Reading a minibinder's interface with a bacterial methyltransferase

An isoleucine, set beside a phenylalanine on a helix near the start of the chain, marks the binding site on this class I SAM-dependent methyltransferase from Bacillales. More phenylalanines extend the hydrophobic patch, and polar and positively charged residues line its rim. All structures and effects on binding described here are computed, and none has been measured.

The target sequence: MSNLNKDTFFKIFGSGVFNGEVPFYTTPDDVKALIALSRTFYPKTVIEIGIQRGGTAKCILDNSPWIEKYIGIDVIPSFTTTLSIQRGEVPQIAGEYVKDDPRVELIVKHNGSRDLEPSDLPEADFIFIDGDHSKKGVFLDTLLARKVIRKGGIICWHDYGNHLVPGVTEVIDTFNRNEGDHICFVEGTMICFQFCREGR

The starting minibinder, 85 residues long: MSEEEREELRKEAKNAFAVLLQILRNYPRLPPRAAPRFLDVVPRYLGYLDADSSEAEEVLELLRKRVSSKSLRKALERVERFRRR

The predicted pose of the binder on its target:
Amino acid sequence: MSNLNKDTFFKIFGSGVFNGEVPFYTTPDDVKALIALSRTFYPKTVIEIGIQRGGTAKCILDNSPWIEKYIGIDVIPSFTTTLSIQRGEVPQIAGEYVKDDPRVELIVKHNGSRDLEPSDLPEADFIFIDGDHSKKGVFLDTLLARKVIRKGGIICWHDYGNHLVPGVTEVIDTFNRNEGDHICFVEGTMICFQFCREGR
Amino acid sequence: MSEEEREELRKEAKNAFAVLLQILRNYPRLPPRAAPRFLDVVPRYLGYLDADSSEAEEVLELLRKRVSSKSLRKALERVERFRRR
Repeated sequence: MSNLNKDTFFKIFGSGVFNGEVPFYTTPDDVKALIALSRTFYPKTVIEIGIQRGGTAKCILDNSPWIEKYIGIDVIPSFTTTLSIQRGEVPQIAGEYVKDDPRVELIVKHNGSRDLEPSDLPEADFIFIDGDHSKKGVFLDTLLARKVIRKGGIICWHDYGNHLVPGVTEVIDTFNRNEGDHICFVEGTMICFQFCREGR
Repeated sequence: MSEEEREELRKEAKNAFAVLLQILRNYPRLPPRAAPRFLDVVPRYLGYLDADSSEAEEVLELLRKRVSSKSLRKALERVERFRRR
């Protein structure tokens, strides 16, 4: 497991300084980390699993003119979350803050990403996993992402090290025990990321 | 600098080079902004790695293969001289 403190991360990938409001469910440094990766690798197609109202998406899109397609995935408003602590994270209007951005496509399903197959999604350069934080949710979203990500693409996870949703940390640590996964934690944030070697 | 600080820098250097190595293995052609940043980061940490570090040698070898501009080659030569100190 290759941990970077956030200062080293920002030296490698550049500053993620951004215009915009910090989304309610995240921190400035979490958003800066995502933007720094975007500014380094210029993803054209981005997928966010768990787009919520689109706060994070708006920050990324407003600071990433190279993005051509941004797909946001979420559940319907009446969805009952696996974890009760996430009940407040179900959006009334998925992608509300970004629905007028012509690059955005919103996919709202009864069970969100659980209702999608890899063939329902385009190949992506960058995938941000921030949906169901149960062990099963993170695991299945990771498997979906790995079947959709292009060779050399980037997968990111939110809420690593968050004691309120320990399933995220447990699943990521399990993937890291496999030497081929090499997921990097950005210490001082809740962001992990991985470069995908072979379209895994 | 204390021994604790020195050990933390050794650990950070190993982690930084592990990440750089993953990037270099996955991206045969670096994005234009990445190569200058890597050449700025490497000297910061190179002195904290063992002289025979295989990760350091591979990072430098892969950067050598990726760096095609004259200015970036000069920067890489400076980094390689820094390693010998």

The binder presents two helices and the loop between them. From its first helix, V19, L20 and I23 cover target L4, I12, F13, F41 and F195. From its second, R37, F38 and V41 lie along target K11 to G14. Each step mutates the current lead, meaning the best design so far, and is judged against it.

What do R29K and L30F do in the binder's loop? Together they are expected to reduce affinity. Neither position holds a lasting contact with the target before or after, so the contacts do not explain the loss. The starting design stays.

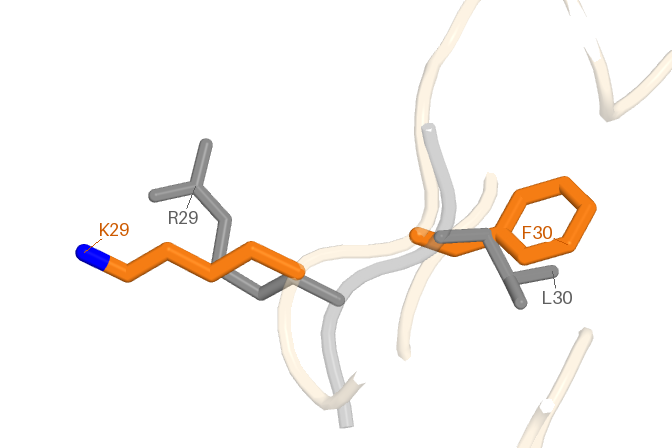
R29K and L30F appear with old side chains in gray and new ones in orange; target residues, blue in the close-ups, are too distant to be drawn here. Dashes in these pictures mark polar contacts in a single prediction; a bond that most other predictions lack is treated as absent in the text.

How does F38V fare in the second helix? The variant is predicted to bind worse and is set aside. Binder F38 rests against target I12, whereas valine finds no steady partner, and binder R44 also loses its packing against target K11. The short, branched side chain probably cannot span the gap to I12.

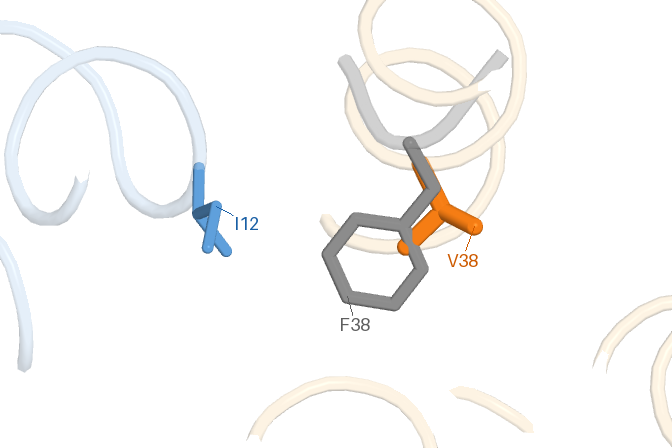
F38V is shown beside target I12.

What follows from E12D and I23N in the first helix? This pair ranks far lower and is dropped. In the current lead, E12 hydrogen bonds to target N5 and T8, and I23 nestles among target F13, F41 and F195. The variant cannot be placed reliably on the target. Aspartate may fall short of its partners, or a polar amide may suit the aromatic patch poorly, but the effects cannot be separated.

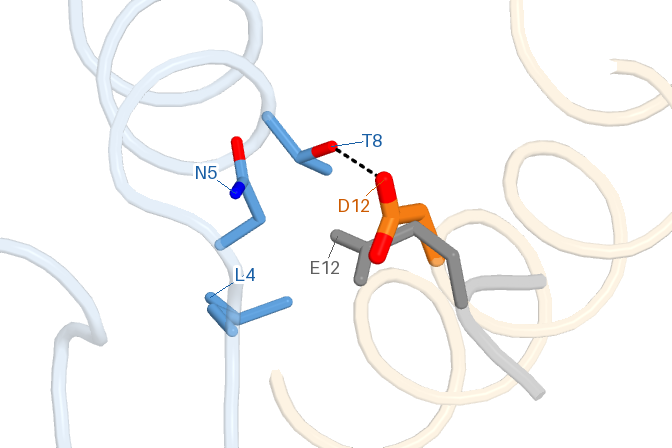
E12D is shown with target L4, N5 and T8.

And L20W in the first helix, with R33V in the second? The combination is predicted to be strongly deleterious, and the current lead stands. Binder L20 lies against target I12, and binder R33 hydrogen bonds to target Y42. No dependable bound arrangement emerges after the change. Tryptophan may crowd the interface, and valine's side chain cannot hydrogen bond, so either could be responsible.

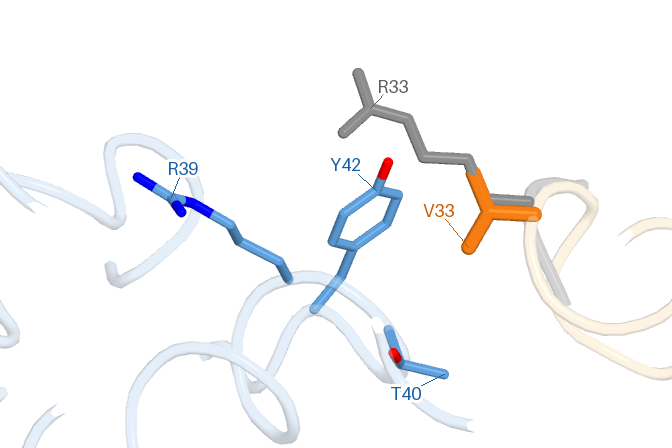
R33V is shown near target R39, T40 and Y42.

How do A16K and V41E, one on each helix, affect the design? It is predicted to bind far worse, so neither is kept. Binder A16 only grazes target L4, T8 and I12, while binder V41 leans on target K11 and I12. The variant's placement is uncertain. Both mutations put a charge near I12, and burying charges against a hydrophobic side chain is a plausible cost.

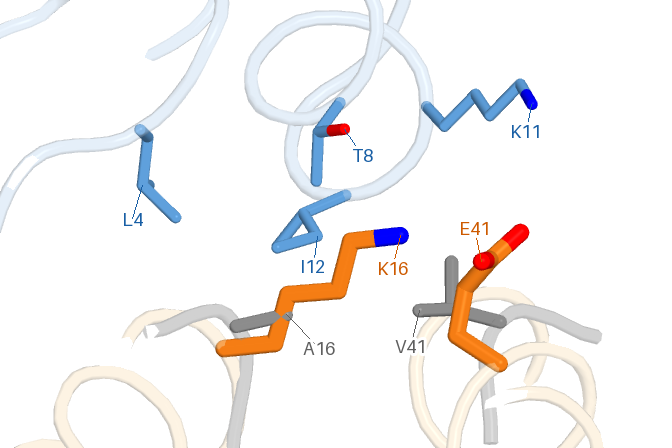
A16K and V41E are shown with target L4, T8, K11 and I12.

What comes of I23A in the first helix and P31G in the loop? They are expected to enhance affinity, and this design becomes the current lead. Alanine gives up isoleucine's contact with target F13 but still meets F41 and F195. Where proline sat against target T40 and F41, glycine forms a backbone-to-backbone hydrogen bond with T40. Binder Q22 and N26 also reach target F195, although binder E12 loses its packing against target T8. The smaller residues may let the helix and loop settle closer, but neither can take the credit alone.

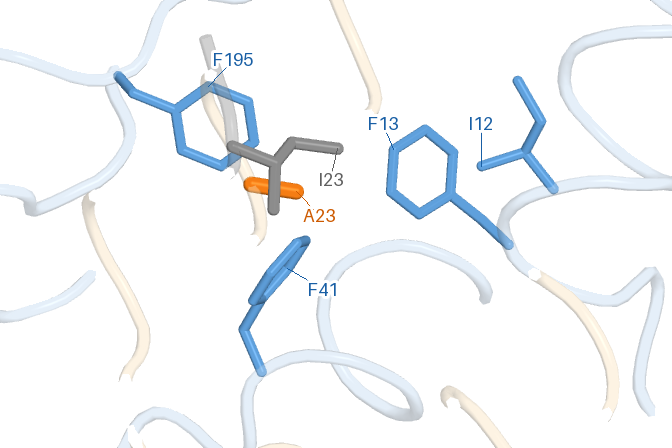
I23A is shown among target I12, F13, F41 and F195.

Where do R44M and Y45I in the second helix leave the design? It ranks lower and is not kept. Methionine removes a positive charge near target K11 but gains no steady contact. Isoleucine loses the hydrogen bond and packing that tyrosine offers target T8, and binder Y27 and R37 lose hydrogen bonds to the target backbone. These losses may outweigh any relief from charge repulsion.

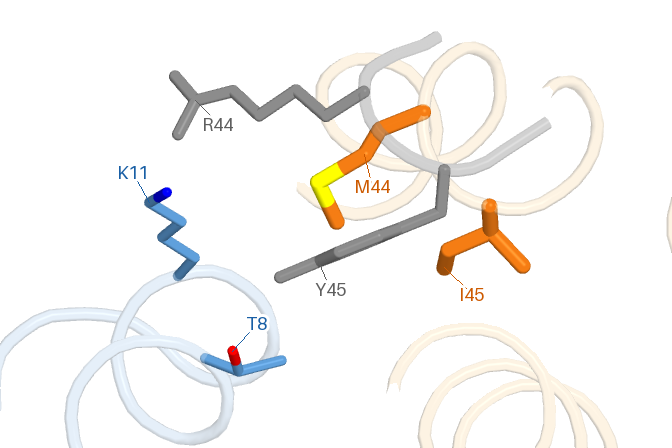
Y45I and R44M are shown with target T8 and K11.

What about R37N and V42A on the same helix? The pair is predicted to be deleterious and is discarded. Binder R37 stretches along target I12, F13 and G14, hydrogen bonding to the backbone of I12 and F13 and to T40. The shorter asparagine bonds to the backbone of target K11 and I12 and misses T40. Binder position 42 has no steady contact in either form, though neighbouring V41 loses target I12. Lost reach at position 37 is a likely cause, but V42A may contribute.

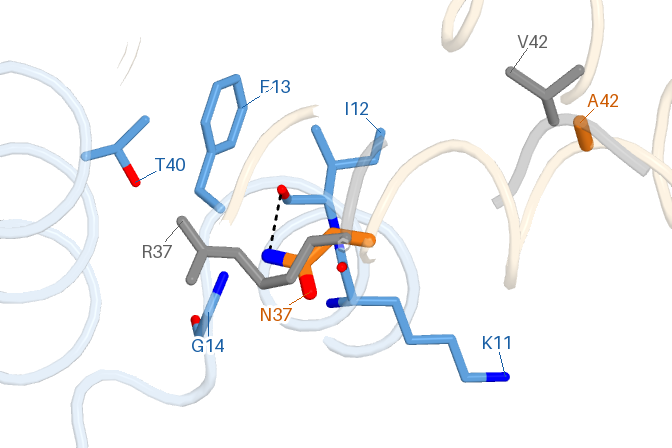
R37N and V42A are shown with target K11, I12, F13, G14 and T40.

How does F38M compare with the current lead? It is predicted to be neutral, and phenylalanine stays. Methionine keeps this helix position in contact with target I12, although binder E12 loses its hydrogen bond to target T8. Taken with the valine result, this suggests that hydrophobic reach matters more here than an aromatic ring.

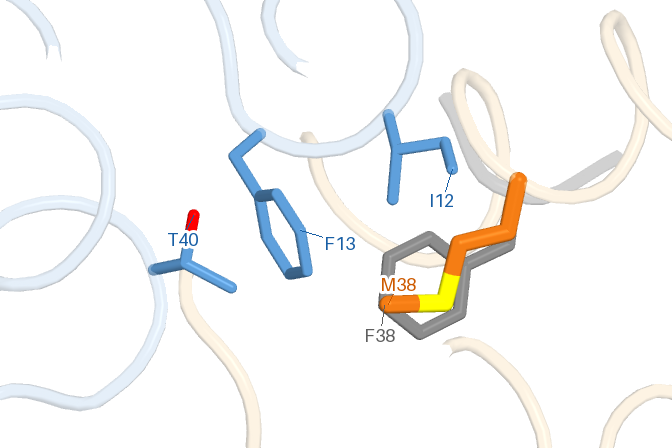
F38M is shown with target I12, F13 and T40.

What does Y27K do in the loop? The variant is predicted to bind better and takes over as the current lead. Tyrosine lies against target F41, G152, I154 and F195 and hydrogen bonds to the G152 backbone, while lysine has no steady contact in this model. Elsewhere, binder E12 regains packing against target T8, binder V19 reaches target F193, and binder N26 trades target G152 for R197. The local contacts do not explain the gain, though the first helix may sit more favorably without the bulky ring.

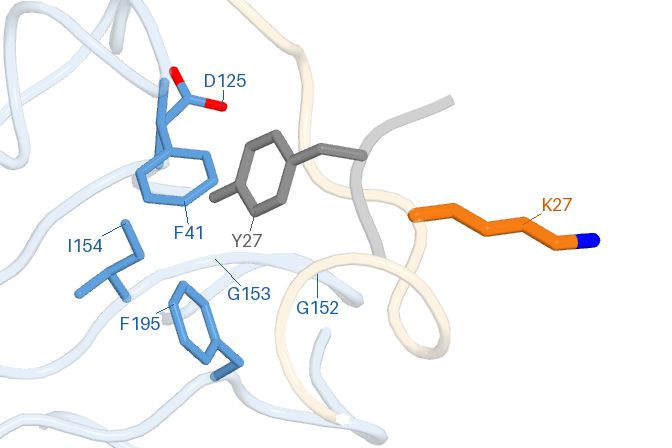
Y27K is shown with nearby target residues, including F41, G152, I154 and F195.

How do N15D and L20E play out in the first helix? They are expected to reduce affinity sharply and are rejected. Binder N15 hydrogen bonds to the backbone of target N3, and binder L20 touches target I12. The variant has no trustworthy bound structure. Aspartate lacks asparagine's hydrogen bond donor, and glutamate brings a charge to a hydrophobic surface, so either may be at fault.

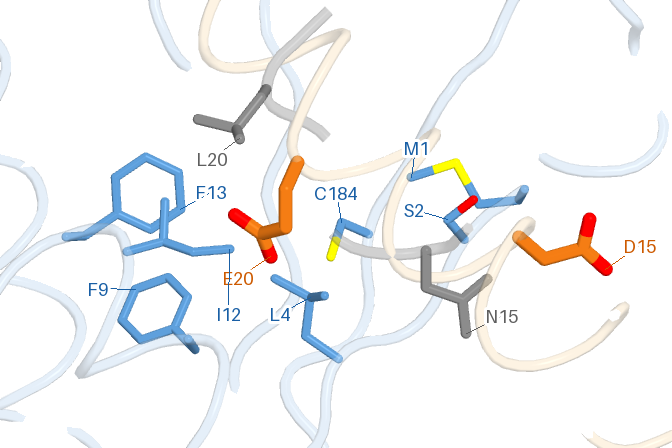
L20E and N15D are laid onto the earlier design's pose, near target residues including S2, L4, F9, I12 and F13.

What is the effect of P32D in the loop? The design ranks far lower, so proline remains. Binder P32 sits against target Y42, and aspartate makes no lasting contact in its place. Binder F38 also loses touch with target T40. Proline probably supplies both a nonpolar surface for the tyrosine and a rigid entry into the second helix.

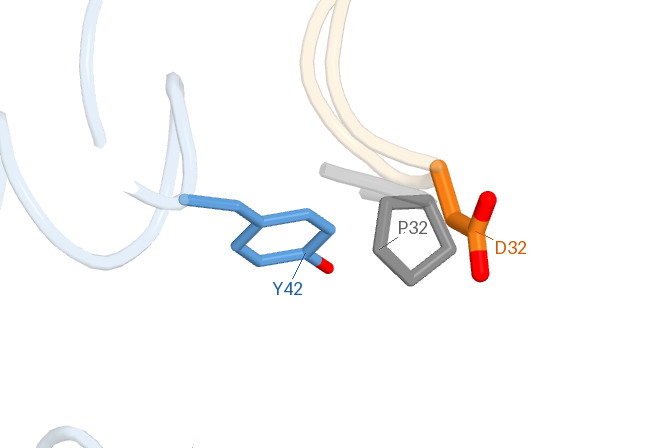
P32D is shown beside target Y42.

How does the second helix take R37F? The mutation is predicted to be strongly deleterious and is not adopted. Arginine runs along target I12, F13 and G14 and hydrogen bonds to T40, while phenylalanine touches only G14. Binder L30 also loses target F41. Together with the asparagine variant, this single change suggests that the position needs both length and hydrogen bond donors.

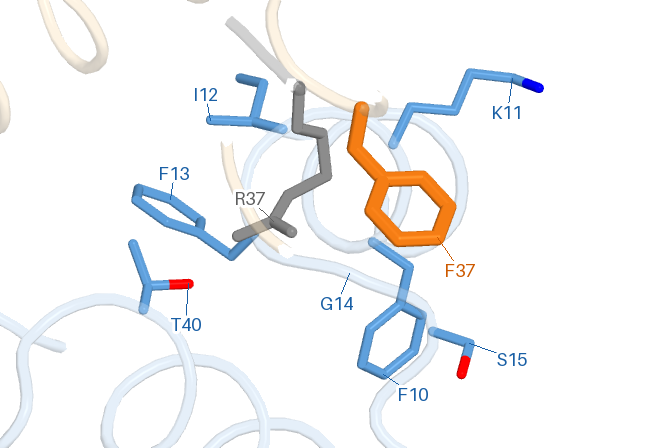
R37F is shown with target F10 through S15 and T40.

What happens with P28A and R29L in the loop? The variant is predicted to bind worse, leaving the current lead in place. Binder P28 rests on target F41, whereas alanine only brushes target R150. Leucine removes arginine's like-charge encounter with target K44 and lies against target F41, D125, R150, G152 and G153, while binder N26 shifts from target R197 to G152. The added packing evidently does not compensate, perhaps because the loop loses proline's stiffness or because leucine covers charged groups.

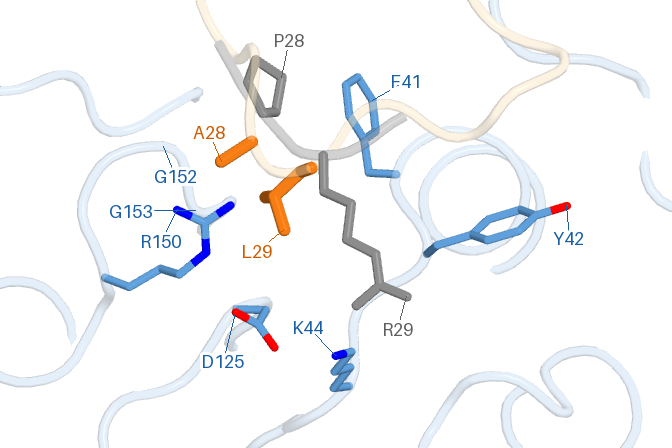
R29L and P28A are shown with target residues including F41, K44, D125 and R150.

What do N26A in the first helix and R44E in the second bring? They are predicted to be beneficial, and both pass into the current lead. Alanine keeps asparagine's contacts with target F195 and R197. Glutamate turns the like-charge pairing with target K11 into a salt bridge. Binder R25 gains packing against target R197, and binder A23 loses target F41. The charge reversal is an appealing explanation, although no variant tests it alone.

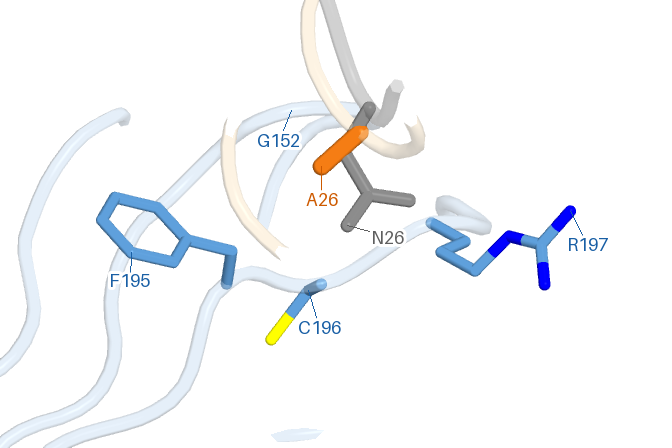
N26A is shown with target G152, F195, C196 and R197.

This design is the best overall. It carries I23A, N26A, Y27K, P31G and R44E, ranks far higher than the start, and has a confidently predicted interface.

Its sequence: MSEEEREELRKEAKNAFAVLLQALRAKPRLGPRAAPRFLDVVPEYLGYLDADSSEAEEVLELLRKRVSSKSLRKALERVERFRRR

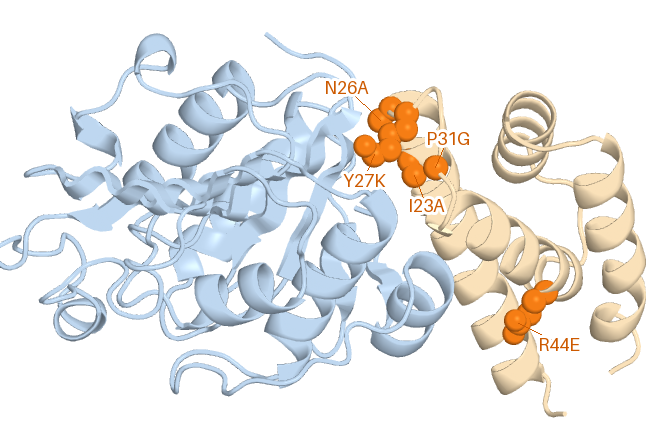
The whole final complex is shown with the target in pale blue, the binder in pale orange and the side chains that differ from the start as orange spheres.

For this target, the predictions favor a nonpolar cover over I12, F13 and their neighbours, supplied by binder V19, F38 and V41. Position 38 appears to need a long hydrophobic side chain, with methionine serving about as well as phenylalanine. Facing target F195, they favor small residues at binder positions 23 and 26, though each alanine arrives with a partner mutation. In the binder's loop, they favor proline at 32, accommodate glycine at 31, and prefer lysine to tyrosine at 27. In the final model, that lysine reaches target F41 and hydrogen bonds to the G152 backbone.

Among the polar contacts, the predictions favor arginine at binder position 37, bridging the target's F13 backbone and T40, and an acid at position 44 opposite target K11. Binder E12, N15 and R33 keep hydrogen bonds to target T8, N3 and Y42, respectively. The clearest things to avoid are shortening binder F38 to valine and giving up P32 or R37. The paired mutations also caution against new charges or extra bulk beside target I12, and against a polar residue among the target's phenylalanines.